The starting design is a 68-residue minibinder with three helices, modelled against a bacterial Rieske domain-containing protein.

Target sequence: MVTEMVEEYTKICAEADISEGEVRTFDINGRPIAVAKYEGNIYAVDDICTHDGGDLGEGDVIKGQIQCPRHGARFDLKTGEVTRMPAVFAIETHEVKIVAGEVYVAVPA

Starting binder: NEPTPEDLEIYRRLARELQRRYREASGRHQRRILRVYEVFMYYFTRAVRRGDYARALELFRLFLRAIQ

Predicted structure:
């Protein structure tokens, strides 16, 4: 187990810039990140579907899950765990904080 | 056609088991898992696309036995 010394947060946008049910994609420290708003909460996950590399940011938010548009694999936005086949490996989730109405996402460099 | 809640529960259990076995395997076993995985995923994806979830789950179980 390795304790993170300092998480690097990157400011990406105003909270109001992301609409309910919307997914936006950001490149953070060289990683494509999908950022979604669901029921007023903002979640950040890897933008790449573990099934075949499809862009999750091009998909939909469905009942707290992000669905890949290629073959309909779904992942839980809170945990990154698979929730619908054919993906079988989870995606990474990333910590989000809101400071003065701005969204910050922690993605290691 | 959509998978049933029961189908999804079984699928999630099988996926978690695969994740565990891959994480715990080392060296040669991981490489073997990856080779068999490619064949499995080809047929699994096709079964899922045609809505044949019973067959998809059967393939997943066969795969897990093959990589023991």
């Amino acid at each position: 187990m390795v304790t993170e010394m300092v998480e690097e947060y990157t400011k990406i946008c105003a909270e109001a810039d992301i609409s309910e049910g919307e997914v936006r994609t950001f490149d953070i420290n060289g990683r494509p990140i999908a950022v979604a708003k669901y029921e007023g909460n903002i979640y950040a996950v890897d933008d790449i579907c573990t099934h075949d590399g499809g862009d999750l940011g091009e998909g939909d938010v469905i009942k707290g899950q992000i669905q890949c548009p290629r073959h309909g694999a779904r992942f839980d936005l809170k945990t990154g765990e698979v929730t619908r086949m054919p993906a079988v490996f989870a995606i990474e989730t990333h910590e989000v904080k809101i400071v003065a109405g701005e969204v910050y996402v922690a993605v290691p460099a | 056609n959509e998978p049933t809640p029961e189908d999804l529960e079984i699928y999630r259990r099988l996926a978690r088991e695969l994740q565990r076995r891959y994480r715990e395997a080392s060296g040669r076993h991981q490489r073997r898992i990856l080779r068999v995985y490619e064949v499995f995923m080809y047929y699994f994806t096709r079964a899922v696309r045609r809505g044949d979830y019973a067959r998809a789950l059967e393939l997943f179980r066969l795969f897990l036995r093959a990589i023991q």

The binder sits mainly on the target loop from V82 to F89. Helix 1 runs along it and hydrogen-bonds to its backbone, helix 2 covers the same loop and reaches target H51 and H71, and helix 3 touches target M85 and V88. Near the N-terminus, binder E2 forms a salt bridge with target R84.

Nothing here is measured: the structures are computed, and each change in binding reflects how a structure prediction model rates that variant's interface. Every mutation is in the binder, and each variant is built on and compared with the current lead, meaning the best design so far.

E58R outperforms the starting design in silico. Position 58 is on helix 3, and neither the glutamate nor the arginine keeps up a contact with the target, so the contacts don't explain why reversing the charge helps. This variant becomes the current lead.

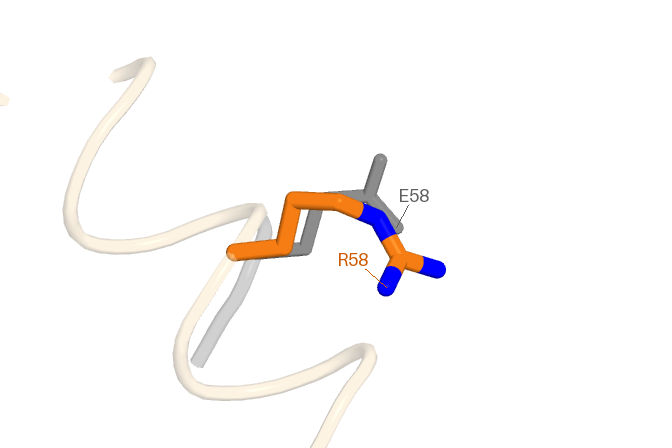
E58R has no target residue near enough to draw; the close-ups show the old side chain in gray, the new one in orange and any target residues in blue. The close-ups each come from a single predicted structure, whose polar contacts are dashed; the discussion ignores those that don't recur across predictions.

L18E with V48L is expected to be a much weaker binder. In the current lead, L18 on helix 1 rests against target V88 and F89, while V48 on helix 2 lies on target M85 and P86. With both mutated, the model cannot place the binder reliably. A charge beside hydrophobic side chains could be responsible, as could the extra bulk at 48, and the pair doesn't separate the two.

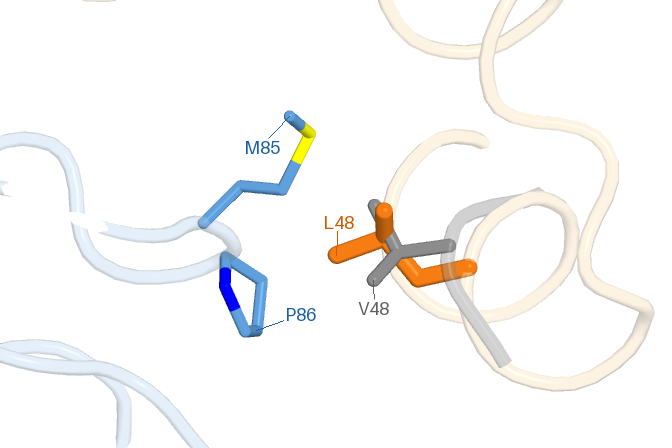
V48L beside target M85 and P86, with the variant superimposed on the earlier design's pose.

L18I on its own underperforms badly in silico. Where leucine meets target V88 and F89, isoleucine leaves no trustworthy binding mode to inspect. The two are equal in size and both hydrophobic, so the likely issue is shape: isoleucine branches closer to the backbone and may not fill the same space.

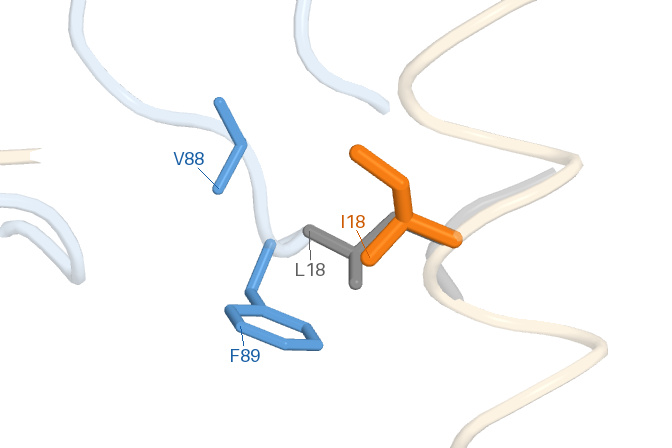
L18I overlaid on the earlier design's pose, next to target V88 and F89.

R49M is predicted to be very helpful. This helix 2 position lies against target H71 before and after the mutation. Elsewhere, binder F44 gains a contact with target V88, and binder Y11 loses its hydrogen bond to the backbone of target M85. A plausible reading is that the histidine ring is better served by a neutral, flexible side chain than by a positive charge that has to shed water to sit there. R49M joins E58R in the current lead.

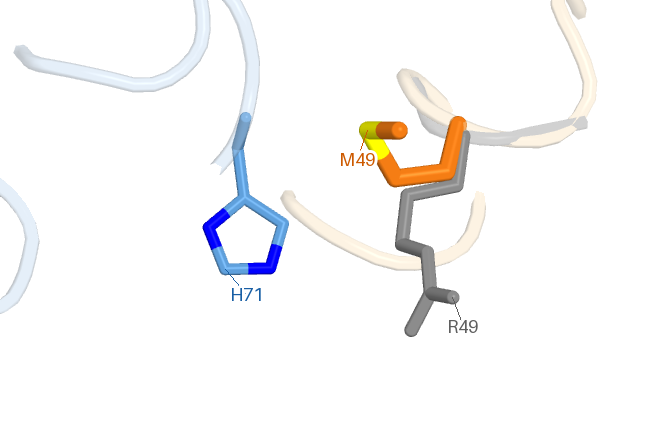
R49M alongside target H71.

With V48F, the design is expected to bind far more weakly. Valine fits against target M85 and P86, whereas the phenylalanine variant has no dependable predicted placement. The helix probably passes too close to the target loop here to leave room for an aromatic ring.

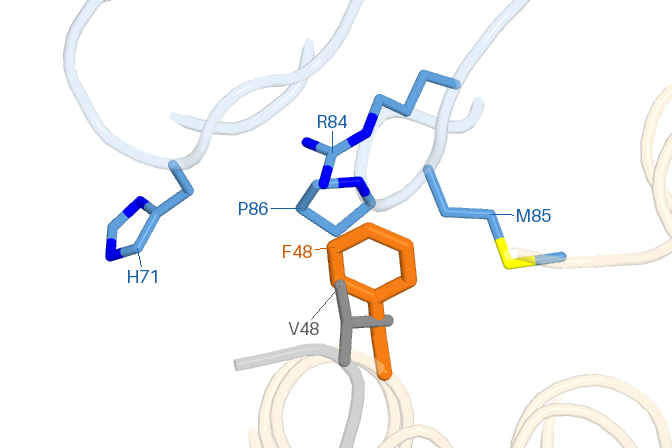
V48F among target H71, R84, M85 and P86.

D7Q is predicted to be harmless, with no real gain. The aspartate on helix 1 has no lasting contact with the target, and the glutamine only grazes target M85. Binder Y11 regains its hydrogen bond to that residue's backbone, which suggests the bond counts for little. The current lead keeps D7.

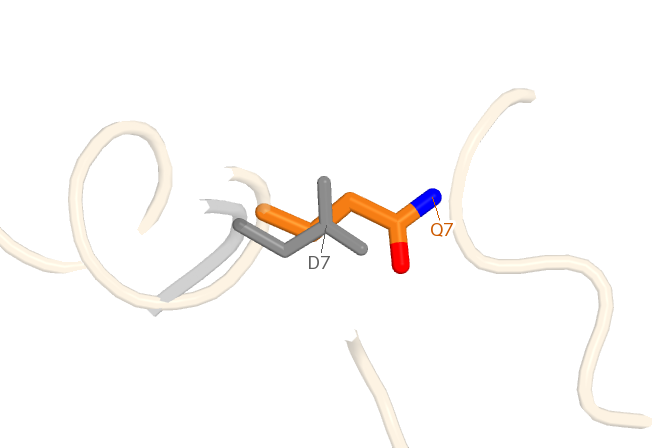
D7Q, with no target residue within drawing distance.

R12E underperforms the current lead in silico. The arginine on helix 1 lies against target T83 and hydrogen-bonds to its backbone. Glutamate merely brushes target V82 and T83, and binder L8 also comes away from target R84. The shorter, acidic side chain cannot donate a hydrogen bond as arginine does, which may loosen this part of the helix.

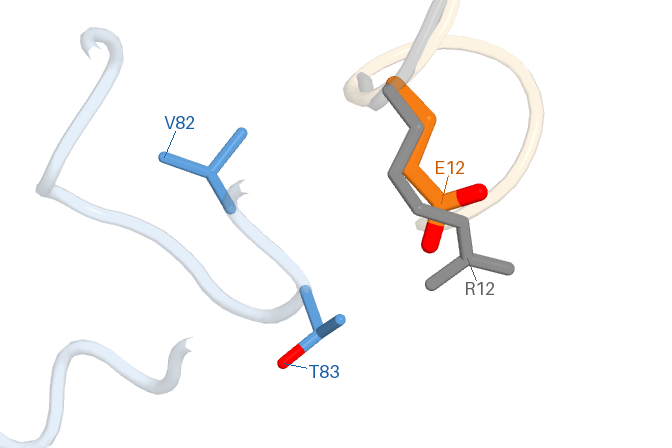
R12E near target V82 and T83.

A56I is predicted to be very harmful. The alanine on helix 3 makes only glancing contact with target M85, and with isoleucine the model no longer settles on a convincing complex. My inference is that the position needs to be small, because a branched side chain could crowd either the target methionine or the binder's own helices.

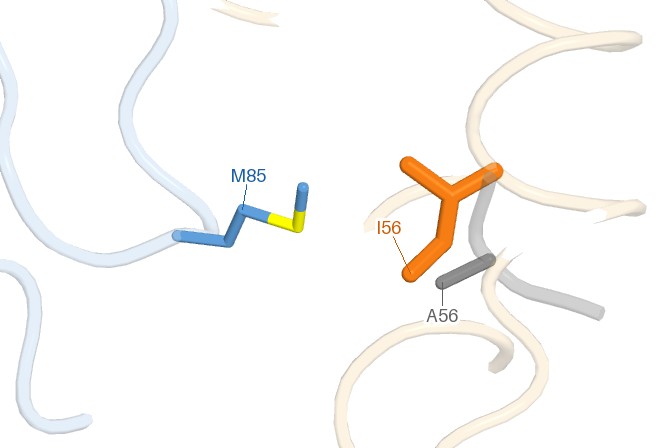
A56I next to target M85.

A15M falls far short of the current lead in silico. Alanine on helix 1 sits against target V88, and methionine keeps that contact while also reaching target V82. However, binder Y11 loses its packing against target V82 and T83, and binder L8 loses target R84. Despite a new hydrogen bond from Y11 to the backbone of target P86, the longer side chain seems to gain its contact by displacing its neighbours.

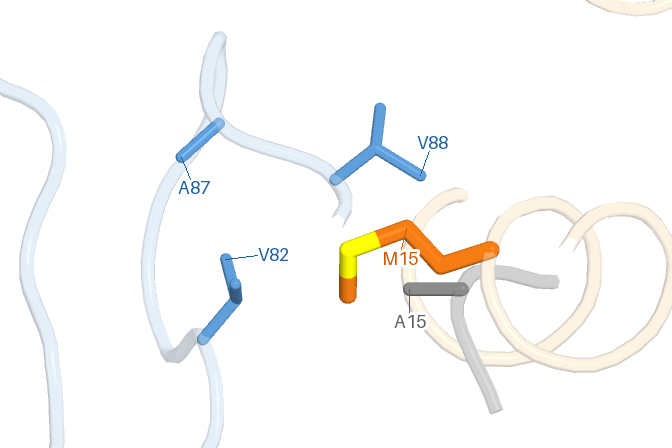
A15M with target V82, A87 and V88.

Combining Y37V and F44V gives what is expected to be a much weaker binder. These helix 2 aromatics span the hydrophobic part of the loop, Y37 on target V88 and F89, and F44 on target M85, P86 and V88. The valines retain only target F89 and P86, respectively. Helix 1 is affected too: binder Y11 trades contacts with target T83 and R84 for ones with P86, and binder R12 loses its hydrogen bond. Poorer coverage of target V88 is a likely cause, though neither mutation can be blamed individually.

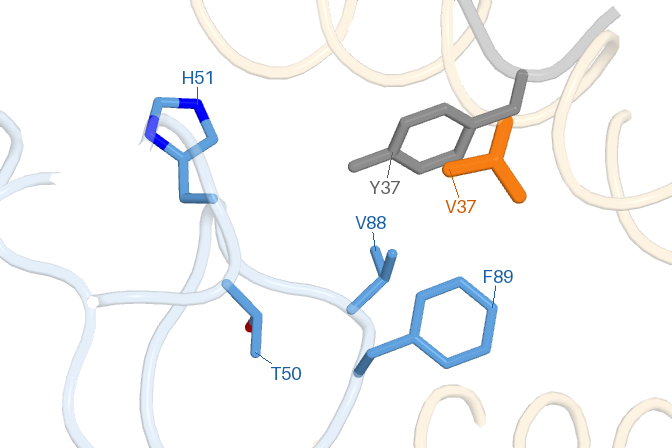
Y37V with target T50, H51, V88 and F89.

V48M underperforms by a wide margin in silico. Valine's fit against target M85 and P86 again gives way to a complex the model cannot resolve with confidence. Since even a flexible replacement fares poorly, and every larger residue tried here comes with the same result, space looks like the limit.

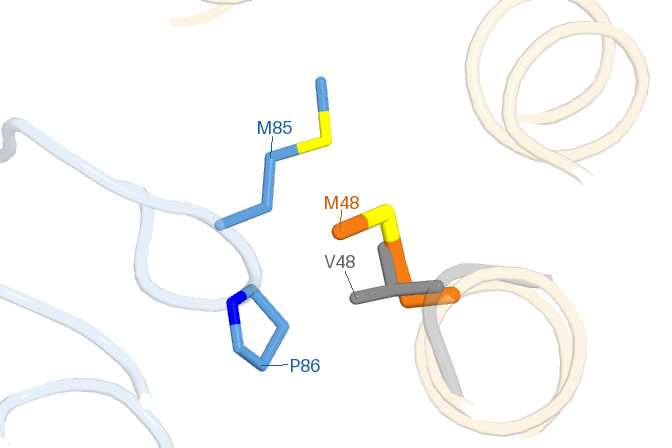
V48M beside target M85 and P86.

Together, Y11D and R12A are predicted to be severely harmful. In the current lead, Y11 on helix 1 lies along target V82 through M85 and hydrogen-bonds to the backbone of target R84 and A87, while binder R12 holds target T83. The variant yields no credible docked arrangement. Stripping both large side chains presumably removes much of this helix's grip, but their shares are unknown.

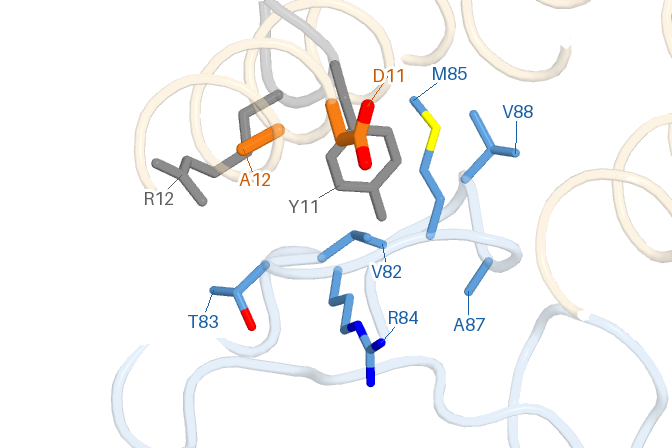
Y11D and R12A facing target V82 through M85, A87 and V88.

Q30R plus T45D performs about level with the current lead in silico. Both are on helix 2, where position 30 makes no sustained target contact either way. Aspartate at 45 preserves threonine's hydrogen bond to target H51 but not its packing. Among other shifts, binder Q19 moves its backbone hydrogen bond from target V88 to A90 and leaves target F89, while binder F40 meets target V88 and binder A15 loses it. These changes may roughly cancel, and neither mutation is kept.

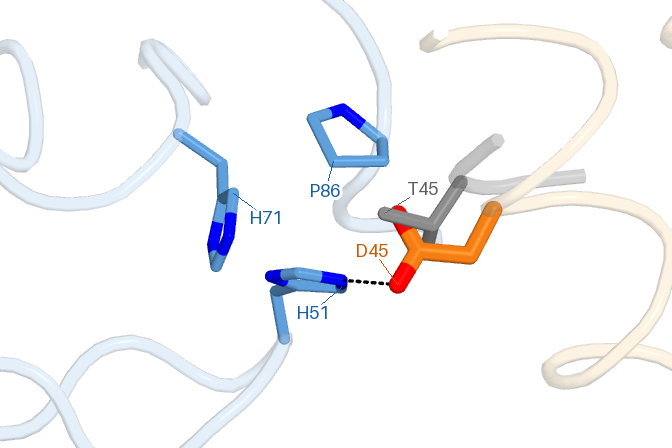
T45D with target H51, H71 and P86.

The variant carrying Y11F and F44Q is expected to be a far weaker binder. Phenylalanine at 11 still covers target V82 through M85 and adds V88, but lacks the hydroxyl for tyrosine's hydrogen bonds. Glutamine at 44 stays on target P86 and bonds to its backbone, while giving up target M85 and V88. Binder M41 picks up target P86, and binder R12 loses its bond to target T83. A polar residue in this hydrophobic patch could well be costly, although the pair doesn't isolate that effect.

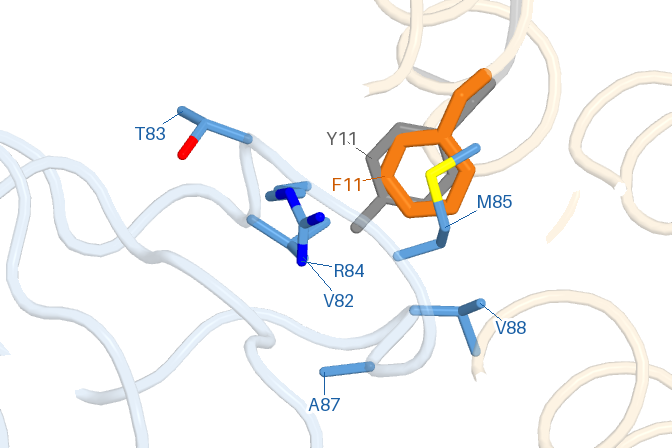
Y11F against target V82 through M85, A87 and V88.

Q19I is predicted to do substantial harm. Isoleucine at this helix 1 position still touches target F89, but cannot make glutamine's hydrogen bond to the backbone of target V88. Packing also lapses between binder Y11 and R12 and target T83, and between binder A15 and target V88. That pattern suggests the amide helps hold the whole helix against the loop.

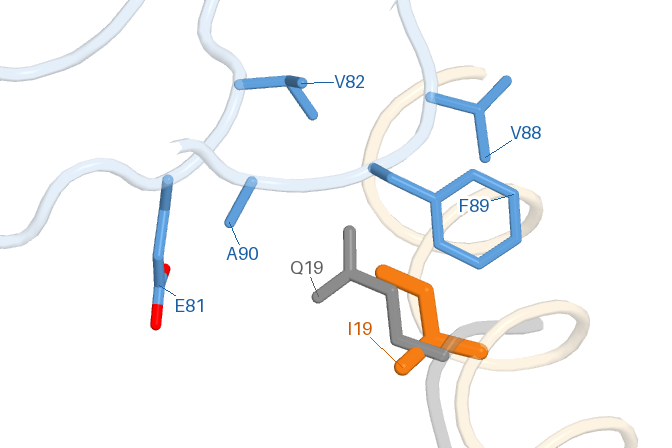
Q19I with target E81, V82, V88, F89 and A90.

Y11F paired with Q19N outperforms the current lead in silico. Binder F11 keeps the ring contacts with target V82 through M85 without tyrosine's hydrogen bonds. Binder N19 remains on target F89 and bonds to the backbone of both target V88 and A90. Binder L8, L34 and F40 gain contacts with target M85, F89 and V88, respectively, while binder A15 and Y53 lose theirs. The shorter amide may suit the loop better, but neither mutation is tested alone. The tyrosine hydroxyl does appear dispensable in this setting, which points to F44Q as the likelier problem in the earlier pair. Both mutations are carried forward.

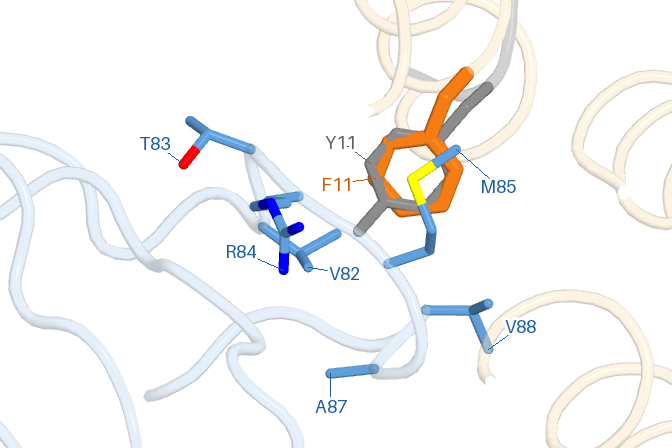
Y11F and the target loop residues V82 through M85, A87 and V88.

L18Y is expected to weaken binding greatly relative to this new lead. Leucine nestles against target V88 and F89, and with tyrosine the binder's placement becomes uncertain. Taken with the isoleucine and glutamate variants, this suggests a site that needs leucine's shape as well as its hydrophobicity.

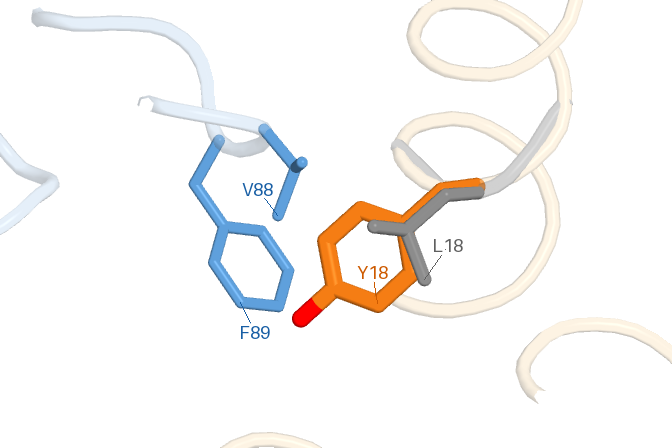
L18Y near target V88 and F89, with the variant mapped onto the earlier design's pose.

The best design overall carries Y11F, Q19N, R49M and E58R. It is expected to be a much stronger binder than the start, and its interface is predicted with confidence.

Final binder: NEPTPEDLEIFRRLARELNRRYREASGRHQRRILRVYEVFMYYFTRAVMRGDYARALRLFRLFLRAIQ

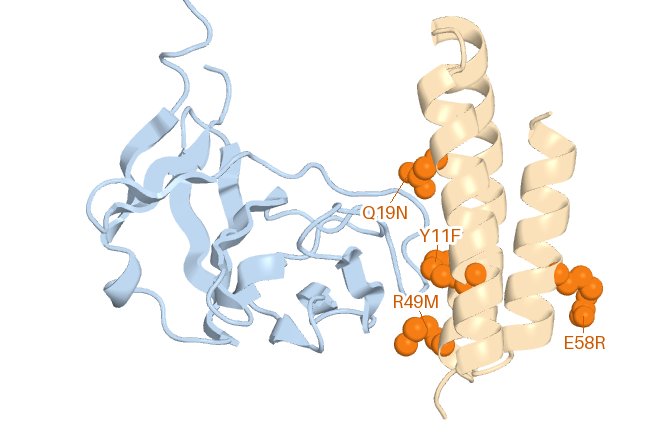
The whole final complex, with the target in pale blue, the binder in pale orange and the side chains that differ from the start as orange spheres.

Against this target, the predictions favor a closely fitted hydrophobic surface over target M85, P86, V88 and F89. On the binder, that means aromatic rings at 11, 37 and 44, leucine at 18, valine at 48, and alanine at 15 and 56. They also favor hydrogen bonds to the loop's backbone, from arginine at 12 to target T83 and from an amide at 19 to target V88 and A90. Beside the target histidines, they prefer methionine to arginine at 49 for H71, and accept threonine or aspartate at 45 as a hydrogen-bond partner for H51. Arginine at binder position 58 is favored for reasons the contacts don't reveal.

The predictions argue against added bulk at binder positions 15, 48 and 56, a reshaped side chain at 18, an acid at 12, and a purely hydrophobic residue at 19. They also disfavor replacing the interface aromatics with small or polar residues, though that evidence comes only from paired mutations.